Successive replacements in an antibody Fv directed against a WYL domain-containing protein

The target was a WYL domain-containing protein from the Patescibacteria group, and the sequence used may be a single domain of it.

Target sequence: MYHNIHEPITVAGIYEHGRFRPIKFRWQQQLFTITQICSVHDFRDGSIHKRRFSVMAKDTVYLLEFNRQQEHWFLEELWVES

Starting binder, VH and VL: VH: EVQLQESGPGLAKPSQTLSLTCSVTGSSVTSRYWNWIRKFPGNKLEYMGYISYSGSTFYNPSLKSQISITRDTSKNHYYLQLNSVTTEDTATYYCARNSRRSFQPKVWGTGTTVTVSS VL: DIVLTQSPASLPVSLGQRATISCRASKSVSYSDINFIHWYQQKPGQPPKPLIYLNSKLFSGVPARFSGSGSGTDFTLNIHPVEEEDAATYYCQHSYSPLPTFGGGTKLEIK

Structure prediction before any mutation:
């Protein structure tokens, strides 16, 4: 089941050799531990460079979006398979 | 448990529109990413495109002017339409569902061979 | 577009030996330590069977004699020891960009 969210989130991770790897995110006051990064895609929204991470946490796939210029994160979508 | 099965005409003539059906059992076409991939006689694989759980599509840019991927959620089918085919479109066509853990075709149909010739 | 070049195209190998199949990408298919490369086995008359995802992770039911390694642009599939049922064509595939592409295939033959 697919859900369109578009909500700000907090993301924690590590930098390794100039690359950020998300490890956890907080959404609606819940903490989610990322168990796998399923895909990483860069794209542009006008002049704004963005990066999307498809990640797995608690058997749900979340689409996390990073604005590379403003350095803020949104949860765009989630998808639950029953 | 999850099964995909392609069906199509087997034979097409140049300039015709090729229409293929993927029949899906054991999973909903609204649950994941659903792909079309083809294998040419020389054993080269080509990714053609997908329809996502939301109904969004992505097409290989080399096919963008010819290809359409649609679905019928009530029948639990998804479709490939390829316009203006040539002999170069002769291939075995596969439908496939992506893995949940990777962006990769995982569960494949058995394939259907389409020959395009005069 | 990312091109995957497999080598060799044909690989004769004796039973019990090691088969090493190379896949080289025209651009990096890695993000951090995550490698978006996958491997398939295809036998005649069958669809591709997934073996390995994200470079090194085996799908359920795939024997431990299959392994993947590498990073960035250079990846390998190893089969050790090679068994008779391993005669097949092997493909690599990346999922790093919106357009996934496949390598040209490597035909493993038992001598």
């Amino acid at each position: 089941m697919y859900h369109n969210i578009h909500e700000p989130i907090t993301v924690a991770g590590i930098y390794e050799h100039g690359r950020f790897r998300p490890i956890k995110f907080r959404w609606q006051q819940q903490l989610f531990t990322i168990t796998q990064i399923c895909s990483v895609h860069d794209f542009r929204d006008g002049s704004i460079h963005k990066r999307r991470f498809s990640v797995m946490a608690k058997d749900t796939v979340y689409l996390l979006e990073f604005n590379r210029q403003q350095e803020h994160w949104f949860l765009e979508e989630l998808w639950v398979e029953s | 448990e999850v099964q995909l099965q392609e069906s199509g005409p087997g034979l097409a003539k140049p300039s015709q529109t090729l229409s293929l059906t993927c029949s899906v059992t054991g999973s909903s076409v609204t649950s994941r990413y659903w792909n079309w991939i083809r294998k040419f006689p020389g054993n080269k694989l080509e990714y053609m495109g997908y329809i996502s759980y939301s109904g969004s599509t992505f097409y290989n840019p080399s096919l963008k002017s010819q290809i359409s991927i649609t679905r019928d959620t009530s029948k639990n089918h998804y479709y490939l339409q390829l316009n203006s085919v040539t002999t170069e479109d002769t291939a075995t066509y596969y439908c496939a569902r992506n893995s949940r853990r990777s962006f990769q075709p995982k569960v494949w149909g058995t394939g259907t061979t389409v020959t395009v010739s005069s | 577009d990312i091109v995957l070049t497999q080598s060799p195209a044909s690989l004769p190998v004796s039973l019990g030996q090691r088969a090493t199949i190379s896949c080289r990408a025209s651009k990096s298919v890695s993000y951090s330590d995550i490698n978006f490369i996958h491997w398939y086995q295809q036998k005649p008359g069958q669809p591709p069977k997934p073996l390995i995802y994200l470079n090194s992770k085996l799908f359920s039911g795939v024997p431990a004699r299959f392994s993947g390694s590498g990073s960035g642009t250079d990846f390998t599939l190893n089969i050790h020891p090679v068994e008779e049922e391993d005669a097949a064509t092997y493909y690599c595939q990346h999922s790093y960009s919106p357009l996934p592409t496949f390598g040209g295939g490597t035909k493993l033959e038992i001598k």

All structures and all changes in binding reported here were computed by a model from predicted interfaces, and none was measured. Residues are numbered sequentially along each chain.

The first variant carried R to K at position 32 of VH, in CDR-H1. In the starting design, which served as the first baseline, R32 packed against target W79 and formed a salt bridge with target E81. Relative to the baseline, the variant was predicted to bind about the same, so the baseline was kept. K32 still lay against W79 but lost the salt bridge. VH Y33 gained packing on target Y2, while VH R101 lost its packing on target M56. Since VH R100 also paired with E81 in the baseline, the second salt bridge may have been dispensable.

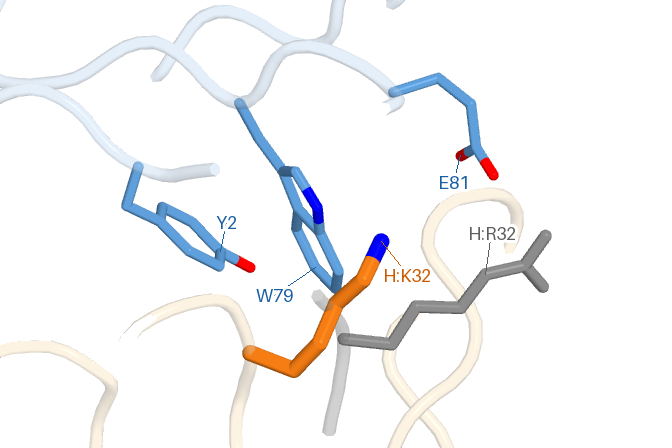
Close-up of R32K in VH, with the old side chain in gray, the new one in orange and target residues Y2, W79 and E81 in blue. In every panel, a dashed line is a polar contact in that particular model; the text counts only contacts that most of the models share.

The next variant combined Y to H at position 33 of VH (CDR-H1), R to K at position 101 of VH (CDR-H3) and N to A at position 55 of VL (CDR-L2). Only R101 had held steady contacts, through a backbone hydrogen bond to target Q36 and packing on M56. Seemingly, the variant's predicted affinity was the same as the baseline's, and none of the three replacements was carried forward. K101 kept the backbone bond but not the packing, and VH F103 gained contacts with target C38 and S54. These small exchanges may have offset one another.

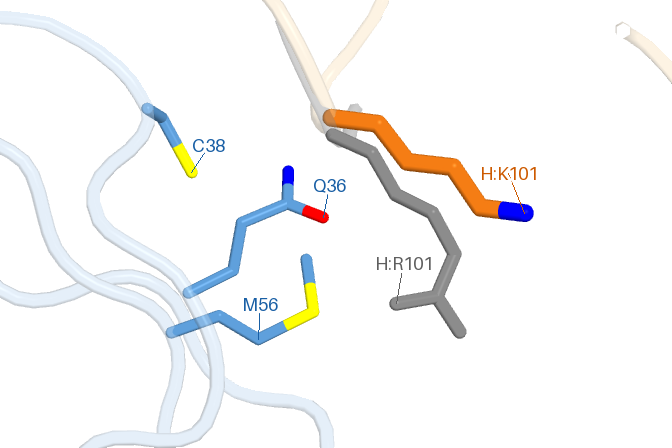
Close-up of R101K in VH, with target residues Q36, C38 and M56.

Three VL positions were then changed together: Y to L at position 31 and I to S at position 34, both in CDR-L1, and Y to L at position 96 in CDR-L3. Y31 had packed on target R19, F20, V40, R51 and F53, and its side chain had hydrogen-bonded to R51 and to the backbone of F20. I34 had packed on target R21 and I37, and Y96 had made only slight contact. The predicted affinity fell sharply, and the baseline stood. The model found no placement it could trust, so no new contacts can be described. The loss of Y31's aromatic ring and hydroxyl is a plausible contributor, though the three effects cannot be separated.

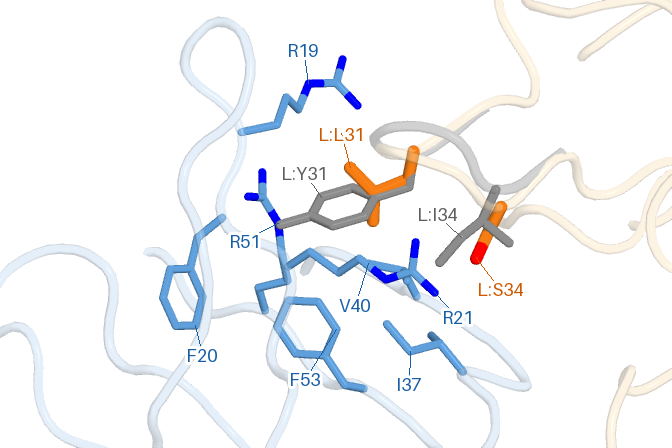
Close-up of Y31L and I34S in VL, laid onto the earlier design's pose, with target residues R19, F20, R21, I37, V40, R51 and F53.

Two CDR-H3 replacements followed in VH, R to E at position 101 and Q to S at position 104. R101 had its backbone bond to Q36 and its packing on M56, whereas Q104 had no steady contact. Introducing the pair gave no real shift in predicted binding, and the baseline was unchanged. E101 retained the backbone bond and lost the packing. Even a reversal of charge was tolerated here, which suggests that the side chain mattered less than the backbone.

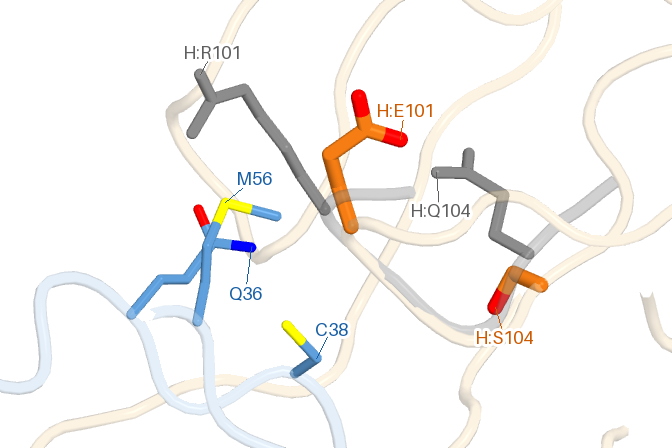
Close-up of R101E and Q104S in VH, with target residues Q36, C38 and M56.

A single replacement in CDR-H1 came next, S to I at position 31 of VH. The backbone of S31 had hydrogen-bonded to target W79. Binding was predicted to stay put, and the baseline was retained. I31 lost that bond but packed on W79 and E81. The added nonpolar contact may have compensated for the lost hydrogen bond.

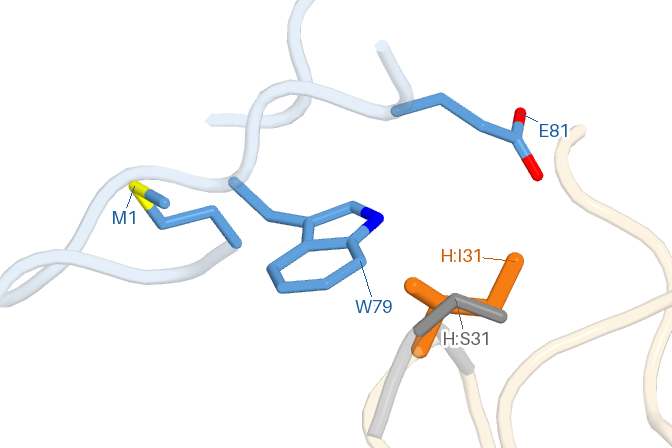
Close-up of S31I in VH, with target residues M1, W79 and E81.

The following variant joined S to T at position 31 of VH, Y to W at position 53 of VH (CDR-H2) and F to L at position 36 of VL (CDR-L1). Y53 had packed on target Y2 and hydrogen-bonded to target E77, and F36 had packed on target S39 and V40. The prediction was a regression from the baseline, which was therefore kept. W53 reached more of the target, packing on Y2, H3, N4 and E77 while keeping its bond to E77, and VH Y33 also bonded to E77. T31, however, lost the bond to W79, and L36 kept only V40. The smaller, non-aromatic L36 may have cost packing, but the replacements were not tested apart.

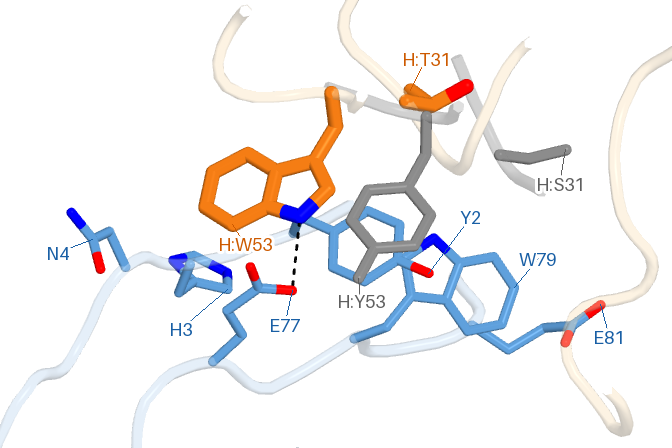
Close-up of Y53W and S31T in VH, with target residues Y2, H3, N4, E77, W79 and E81.

CDR-L1 was revisited with Y to P at position 31 and I to L at position 34 of VL. The old contacts were those already described: Y31 across R19, F20, V40, R51 and F53, and I34 on R21 and I37. Relative to the baseline, this variant was predicted to bind far worse, and it was set aside. Again the model gave no dependable placement. Proline, like leucine before it, lacks the ring and hydroxyl of tyrosine, which may explain part of the loss.

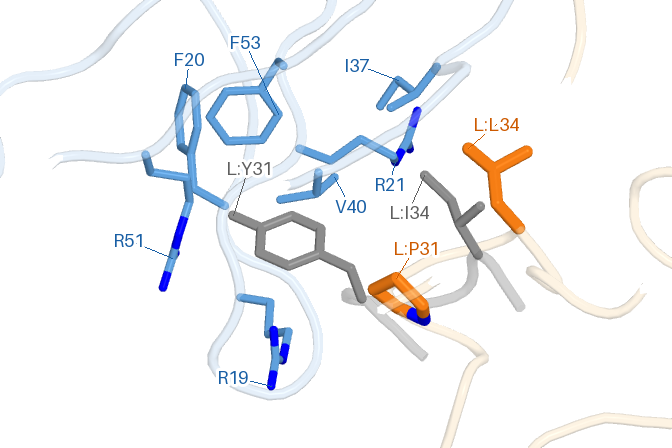
Close-up of Y31P and I34L in VL, with target residues R19, F20, R21, I37, V40, R51 and F53.

Another variant combined R to P at position 100 of VH (CDR-H3), I to T at position 34 of VL and S to G at position 97 of VL (CDR-L3). R100 had packed on W79 and E81, formed a salt bridge with E81 and hydrogen-bonded through its side chain to the backbone of target D59. S97 had only brushed target H41. Seemingly, the variant's predicted affinity was much higher, and all three replacements entered the new baseline. P100 packed on Y2 and W79, T34 touched I37 lightly, and the backbone of G97 hydrogen-bonded to H41. Y33 now packed on Y2 and bonded to E77, and R101 formed a salt bridge with E81. That bridge may have made up for the charge lost at position 100, but the gain cannot be assigned to any one replacement.

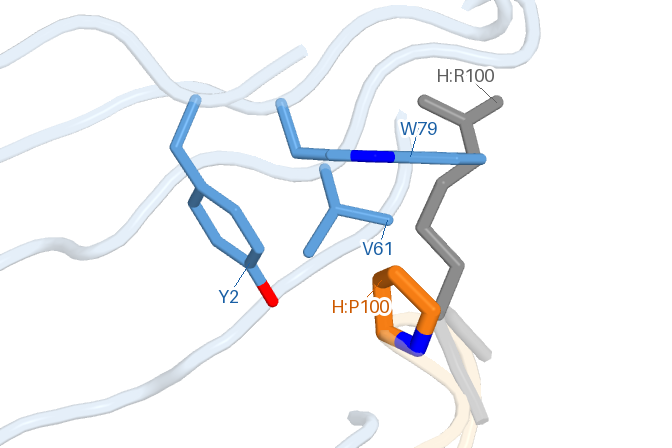
Close-up of R100P in VH, with the old binder laid onto the new pose and target residues Y2, V61 and W79.

In the new baseline, R to Q was tried at position 101 of VH. R101 now had its backbone bond to Q36, packing on M56 and the salt bridge with E81. The predicted affinity was flat, and R101 was retained. Q101 lost the salt bridge but kept the backbone bond and the M56 packing, and added packing on W79. That contact may have balanced the missing charge.

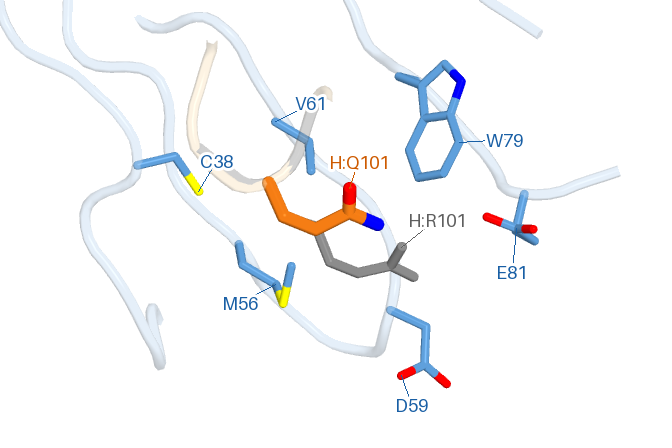
Close-up of R101Q in VH, with target residues C38, M56, D59, V61, W79 and E81.

The same position was then changed from R to P, together with F to M at position 36 of VL, where F36 packed on I37, C38, S39 and V40. Introducing both gave a decline in predicted binding, and the baseline was unchanged. P101 packed on C38 and M56 but lost both the salt bridge and the backbone bond to Q36. M36 kept only S39 and V40. VH Y53 gained a bond to target N4 and T34 gained contacts with I37, while Y31 lost its bond to R51. The K, E and Q variants had all kept the Q36 bond, so its loss may have mattered here, although M36 could also have contributed.

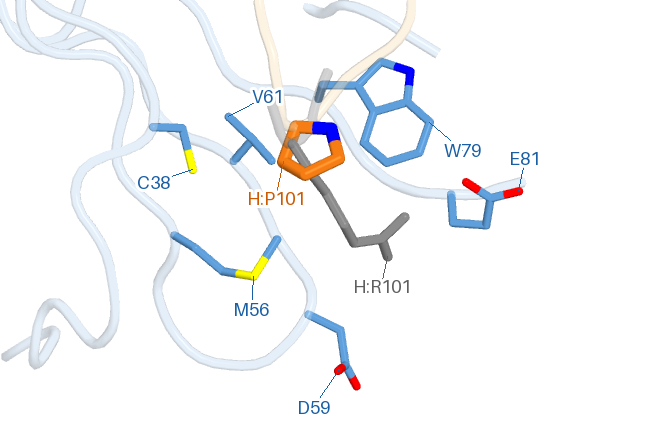
Close-up of R101P in VH, with target residues C38, M56, D59, V61, W79 and E81.

Three VL replacements were made next: Y to K at position 31, Y to N at position 96 and G to R at position 97. Y31 held its usual broad contacts, Y96 touched R19 and V40 lightly, and the backbone of G97 bonded to H41. Binding was predicted to go down by a large margin, and the baseline remained. No reliable placement was obtained. Two added positive charges near target R19 and R51 would be expected to be unfavorable, but the individual effects are unknown.

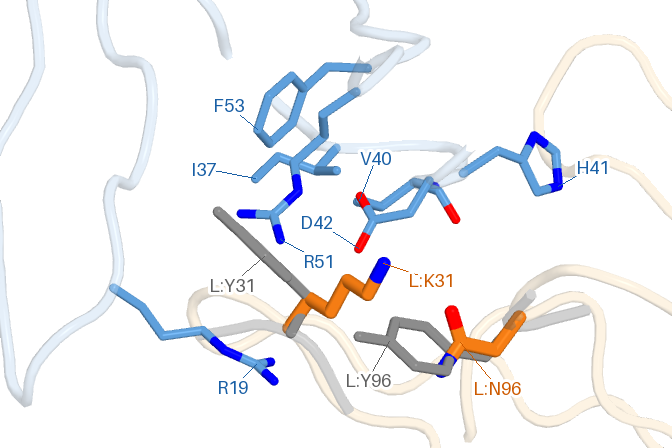
Close-up of Y31K and Y96N in VL, laid onto the earlier design's pose, with target residues R19, I37, V40, H41, D42, R51 and F53.

Position 32 of VH was then changed from R to L. In this baseline R32 packed on W79 without a salt bridge. The prediction was a regression from the baseline, and R32 stayed. L32 still packed on W79, and VH F103 gained packing on S39, but Y33 lost its contacts with Y2 and E77, and P100 lost Y2. Leucine has neither arginine's charge nor an aromatic ring, and may have been a poorer partner for W79.

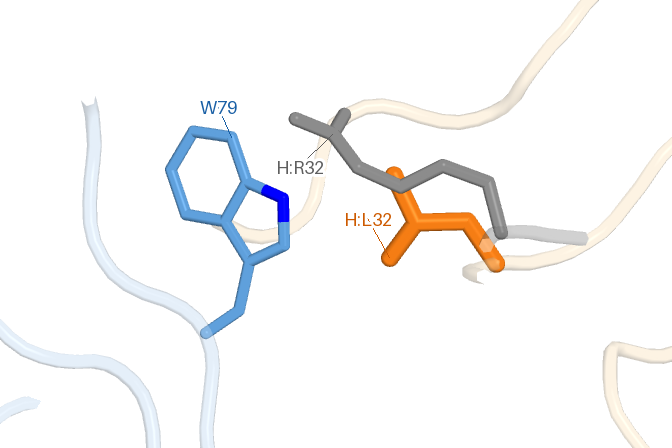
Close-up of R32L in VH, with the old binder laid onto the new pose and target residue W79.

At position 33 of VH, Y to H was tested alone. Y33 packed on Y2 and hydrogen-bonded to E77. Relative to the baseline, the variant was predicted to bind better, and H33 was carried forward. H33 itself touched Y2 only lightly. Around it, R32 regained its salt bridge with E81, Y53 bonded to N4 and F103 packed on S39, while F36 lost I37. The smaller histidine may have let its neighbors settle more favorably, an effect not seen when it was combined with other replacements in the starting design.

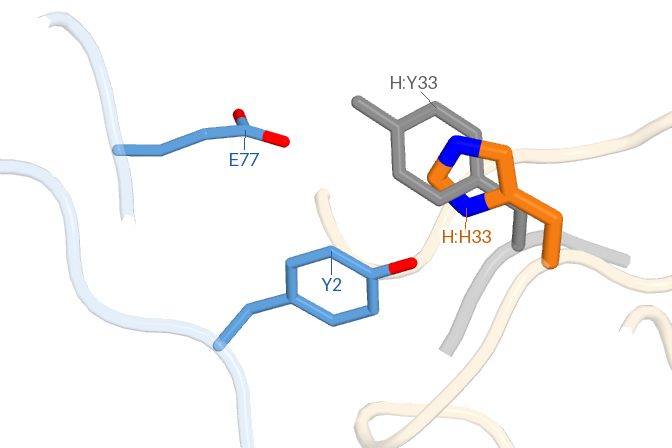
Close-up of Y33H in VH, with target residues Y2 and E77.

The next variant changed H to I at position 33 of VH and L to Y at position 54 of VL (CDR-L2). H33 had its light contact with Y2, and L54 packed on Q36. Seemingly, the variant's predicted affinity was much lower, and neither replacement was kept. Y54 packed on Q36 and C38 and its side chain bonded to the backbone of C38, while VL Y96 bonded to R19. I33 had no steady contact, Y53 lost its bond to N4, and R101 lost both its backbone bond to Q36 and its packing on W79. The bulkier Y54 may have disturbed the fit near Q36, but the pair was not separated.

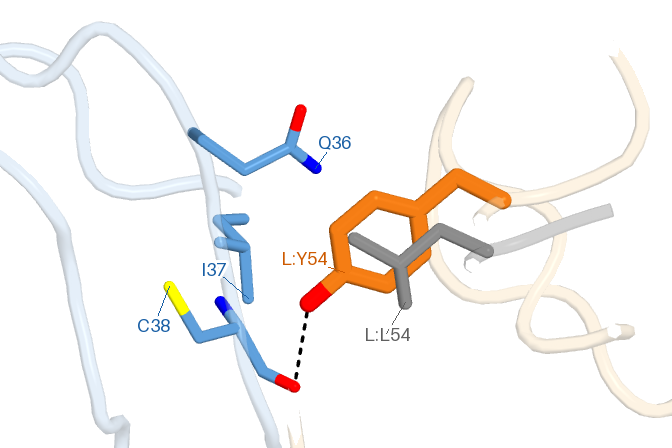
Close-up of L54Y in VL, with target residues Q36, I37 and C38.

Y to F at position 53 of VH was then paired with Y to R at position 31 of VL. Y53 packed on Y2 and E77 and bonded to N4 and E77. Y31 packed on its five target residues and bonded to the backbone of F20. The predicted affinity dropped sharply, and the baseline held. F53 kept its packing and added N4 but lost both hydrogen bonds. R31 kept the F20 bond and packed on R19, V40 and F53, and VL G97 gained a backbone bond to the backbone of V40. Repulsion between R31 and the target's R19 and R51 is a likely contributor.

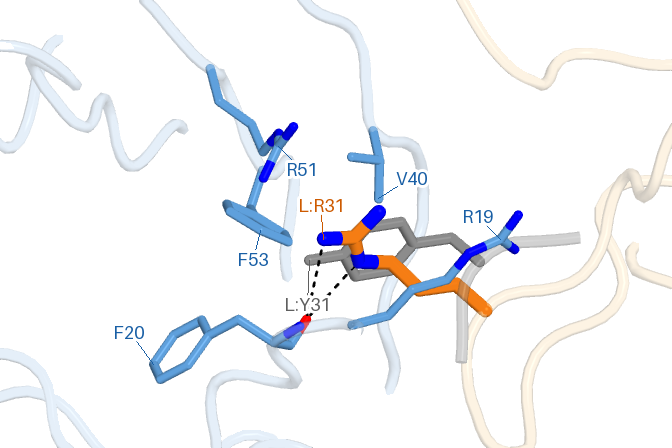
Close-up of Y31R in VL, with target residues R19, F20, V40, R51 and F53.

P to E at position 100 of VH was combined with Y to L at position 31 of VL. P100 packed on W79, and Y31 held the contacts just described. Introducing both gave a decline in predicted binding, and the baseline was unchanged. The binder adopted a different pose, in which E100 had no steady contact and L31 packed on target F43 and R52. Without its aromatic ring, position 31 may have failed to hold the original pose, although E100 may have contributed.

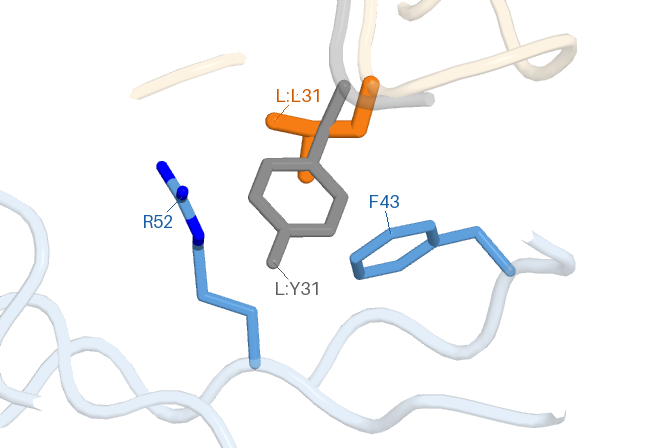
Close-up of Y31L in VL, with the old binder laid onto the new pose and target residues F43 and R52.

Three replacements followed: S to N at position 31 and P to V at position 100 of VH, and P to D at position 98 of VL (CDR-L3). S31 lightly touched target M1, Y2 and W79, P100 packed on W79, and P98 had no steady contact. Binding was predicted to go down, and the baseline was kept. The side chain of N31 bonded to the backbone of M1, and V100 packed on V61 and W79. D98 lightly touched H41 and D42, while R101 lost W79 and VL K57 lost a bond to Q36. Placing D98 beside the acidic D42 may have been unfavorable, but the contributions remain unresolved.

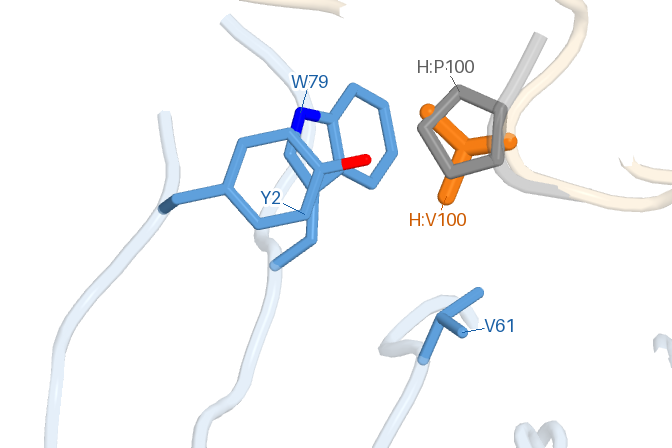
Close-up of P100V in VH, with target residues Y2, V61 and W79.

The last variant combined R to Y at position 32 of VH with P to F at position 98 of VL. R32 packed on W79 and formed a salt bridge with E81, and P98 had no steady contact. The prediction was an improvement on the baseline, and both replacements were adopted. Y32 gave up the salt bridge but still packed on W79. F98 packed on H41 and F43, and G97 regained its backbone bond to H41. The new aromatic contacts may account for the gain, though the two replacements were not tested separately.

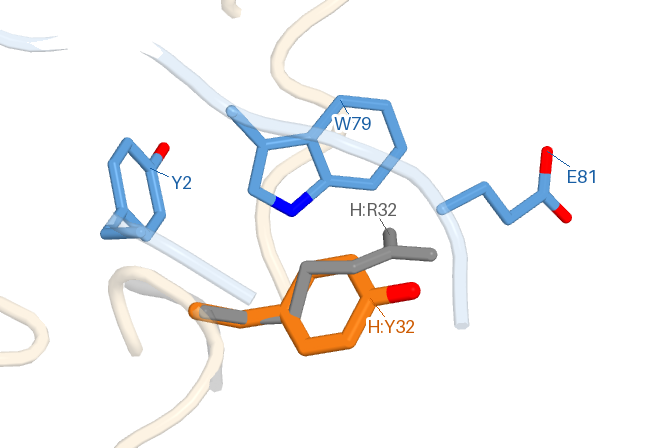
Close-up of R32Y in VH, with target residues Y2, W79 and E81.

This variant was the best design overall and was predicted to bind far better than the starting design. It carried R32Y, Y33H and R100P in VH, and I34T, S97G and P98F in VL.

Final binder, VH and VL: VH: EVQLQESGPGLAKPSQTLSLTCSVTGSSVTSYHWNWIRKFPGNKLEYMGYISYSGSTFYNPSLKSQISITRDTSKNHYYLQLNSVTTEDTATYYCARNSPRSFQPKVWGTGTTVTVSS VL: DIVLTQSPASLPVSLGQRATISCRASKSVSYSDTNFIHWYQQKPGQPPKPLIYLNSKLFSGVPARFSGSGSGTDFTLNIHPVEEEDAATYYCQHSYGFLPTFGGGTKLEIK

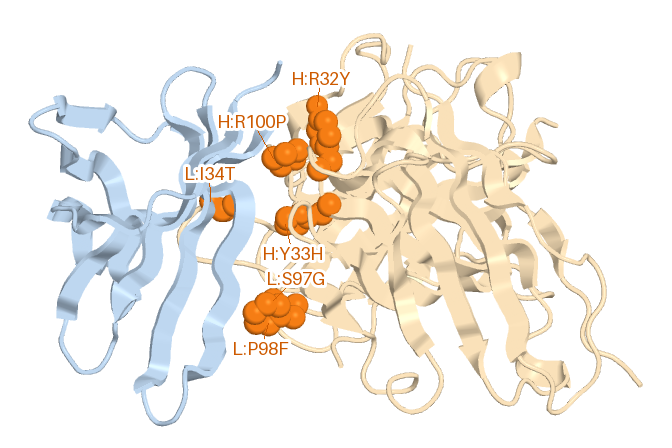
The whole final complex, with the target in pale blue, the binder in pale orange and the side chains that differ from the start as orange spheres.

Taken together, the predictions favor an aromatic, hydrogen-bonding side chain at VL position 31, set among target R19, F20, V40, R51 and F53. Every variant that replaced Y31, whether with L, P, K or R, was predicted to be worse, although always alongside other changes. Positive charge there is best avoided because R19 and R51 are close. At VL position 36 the predictions lean toward keeping F, since L and M both appeared in weaker variants.

Around target W79, VH position 32 favors a side chain that packs well. K was neutral, L was worse, and Y appeared in an improved variant despite losing the salt bridge with E81. H at position 33 was favored once the other gains were in place. P at position 100 accompanied the largest gain, and E and V there appeared only in weaker variants. Y53 is worth keeping for its contacts with Y2, N4 and E77, as W and F each came with a decline, though never alone.

At VH position 101 the side chain appears flexible, since K, E and Q were all neutral. The backbone bond to Q36 seems the feature to preserve, and P, which lost it, is best avoided. In CDR-L3, G97 and F98 together offer a backbone bond to H41 and aromatic packing on H41 and F43, while D98, near D42, looks less suitable. L54 is the safer choice beside Q36, because Y54 appeared in a much weaker variant. Where replacements were made together, these preferences remain provisional.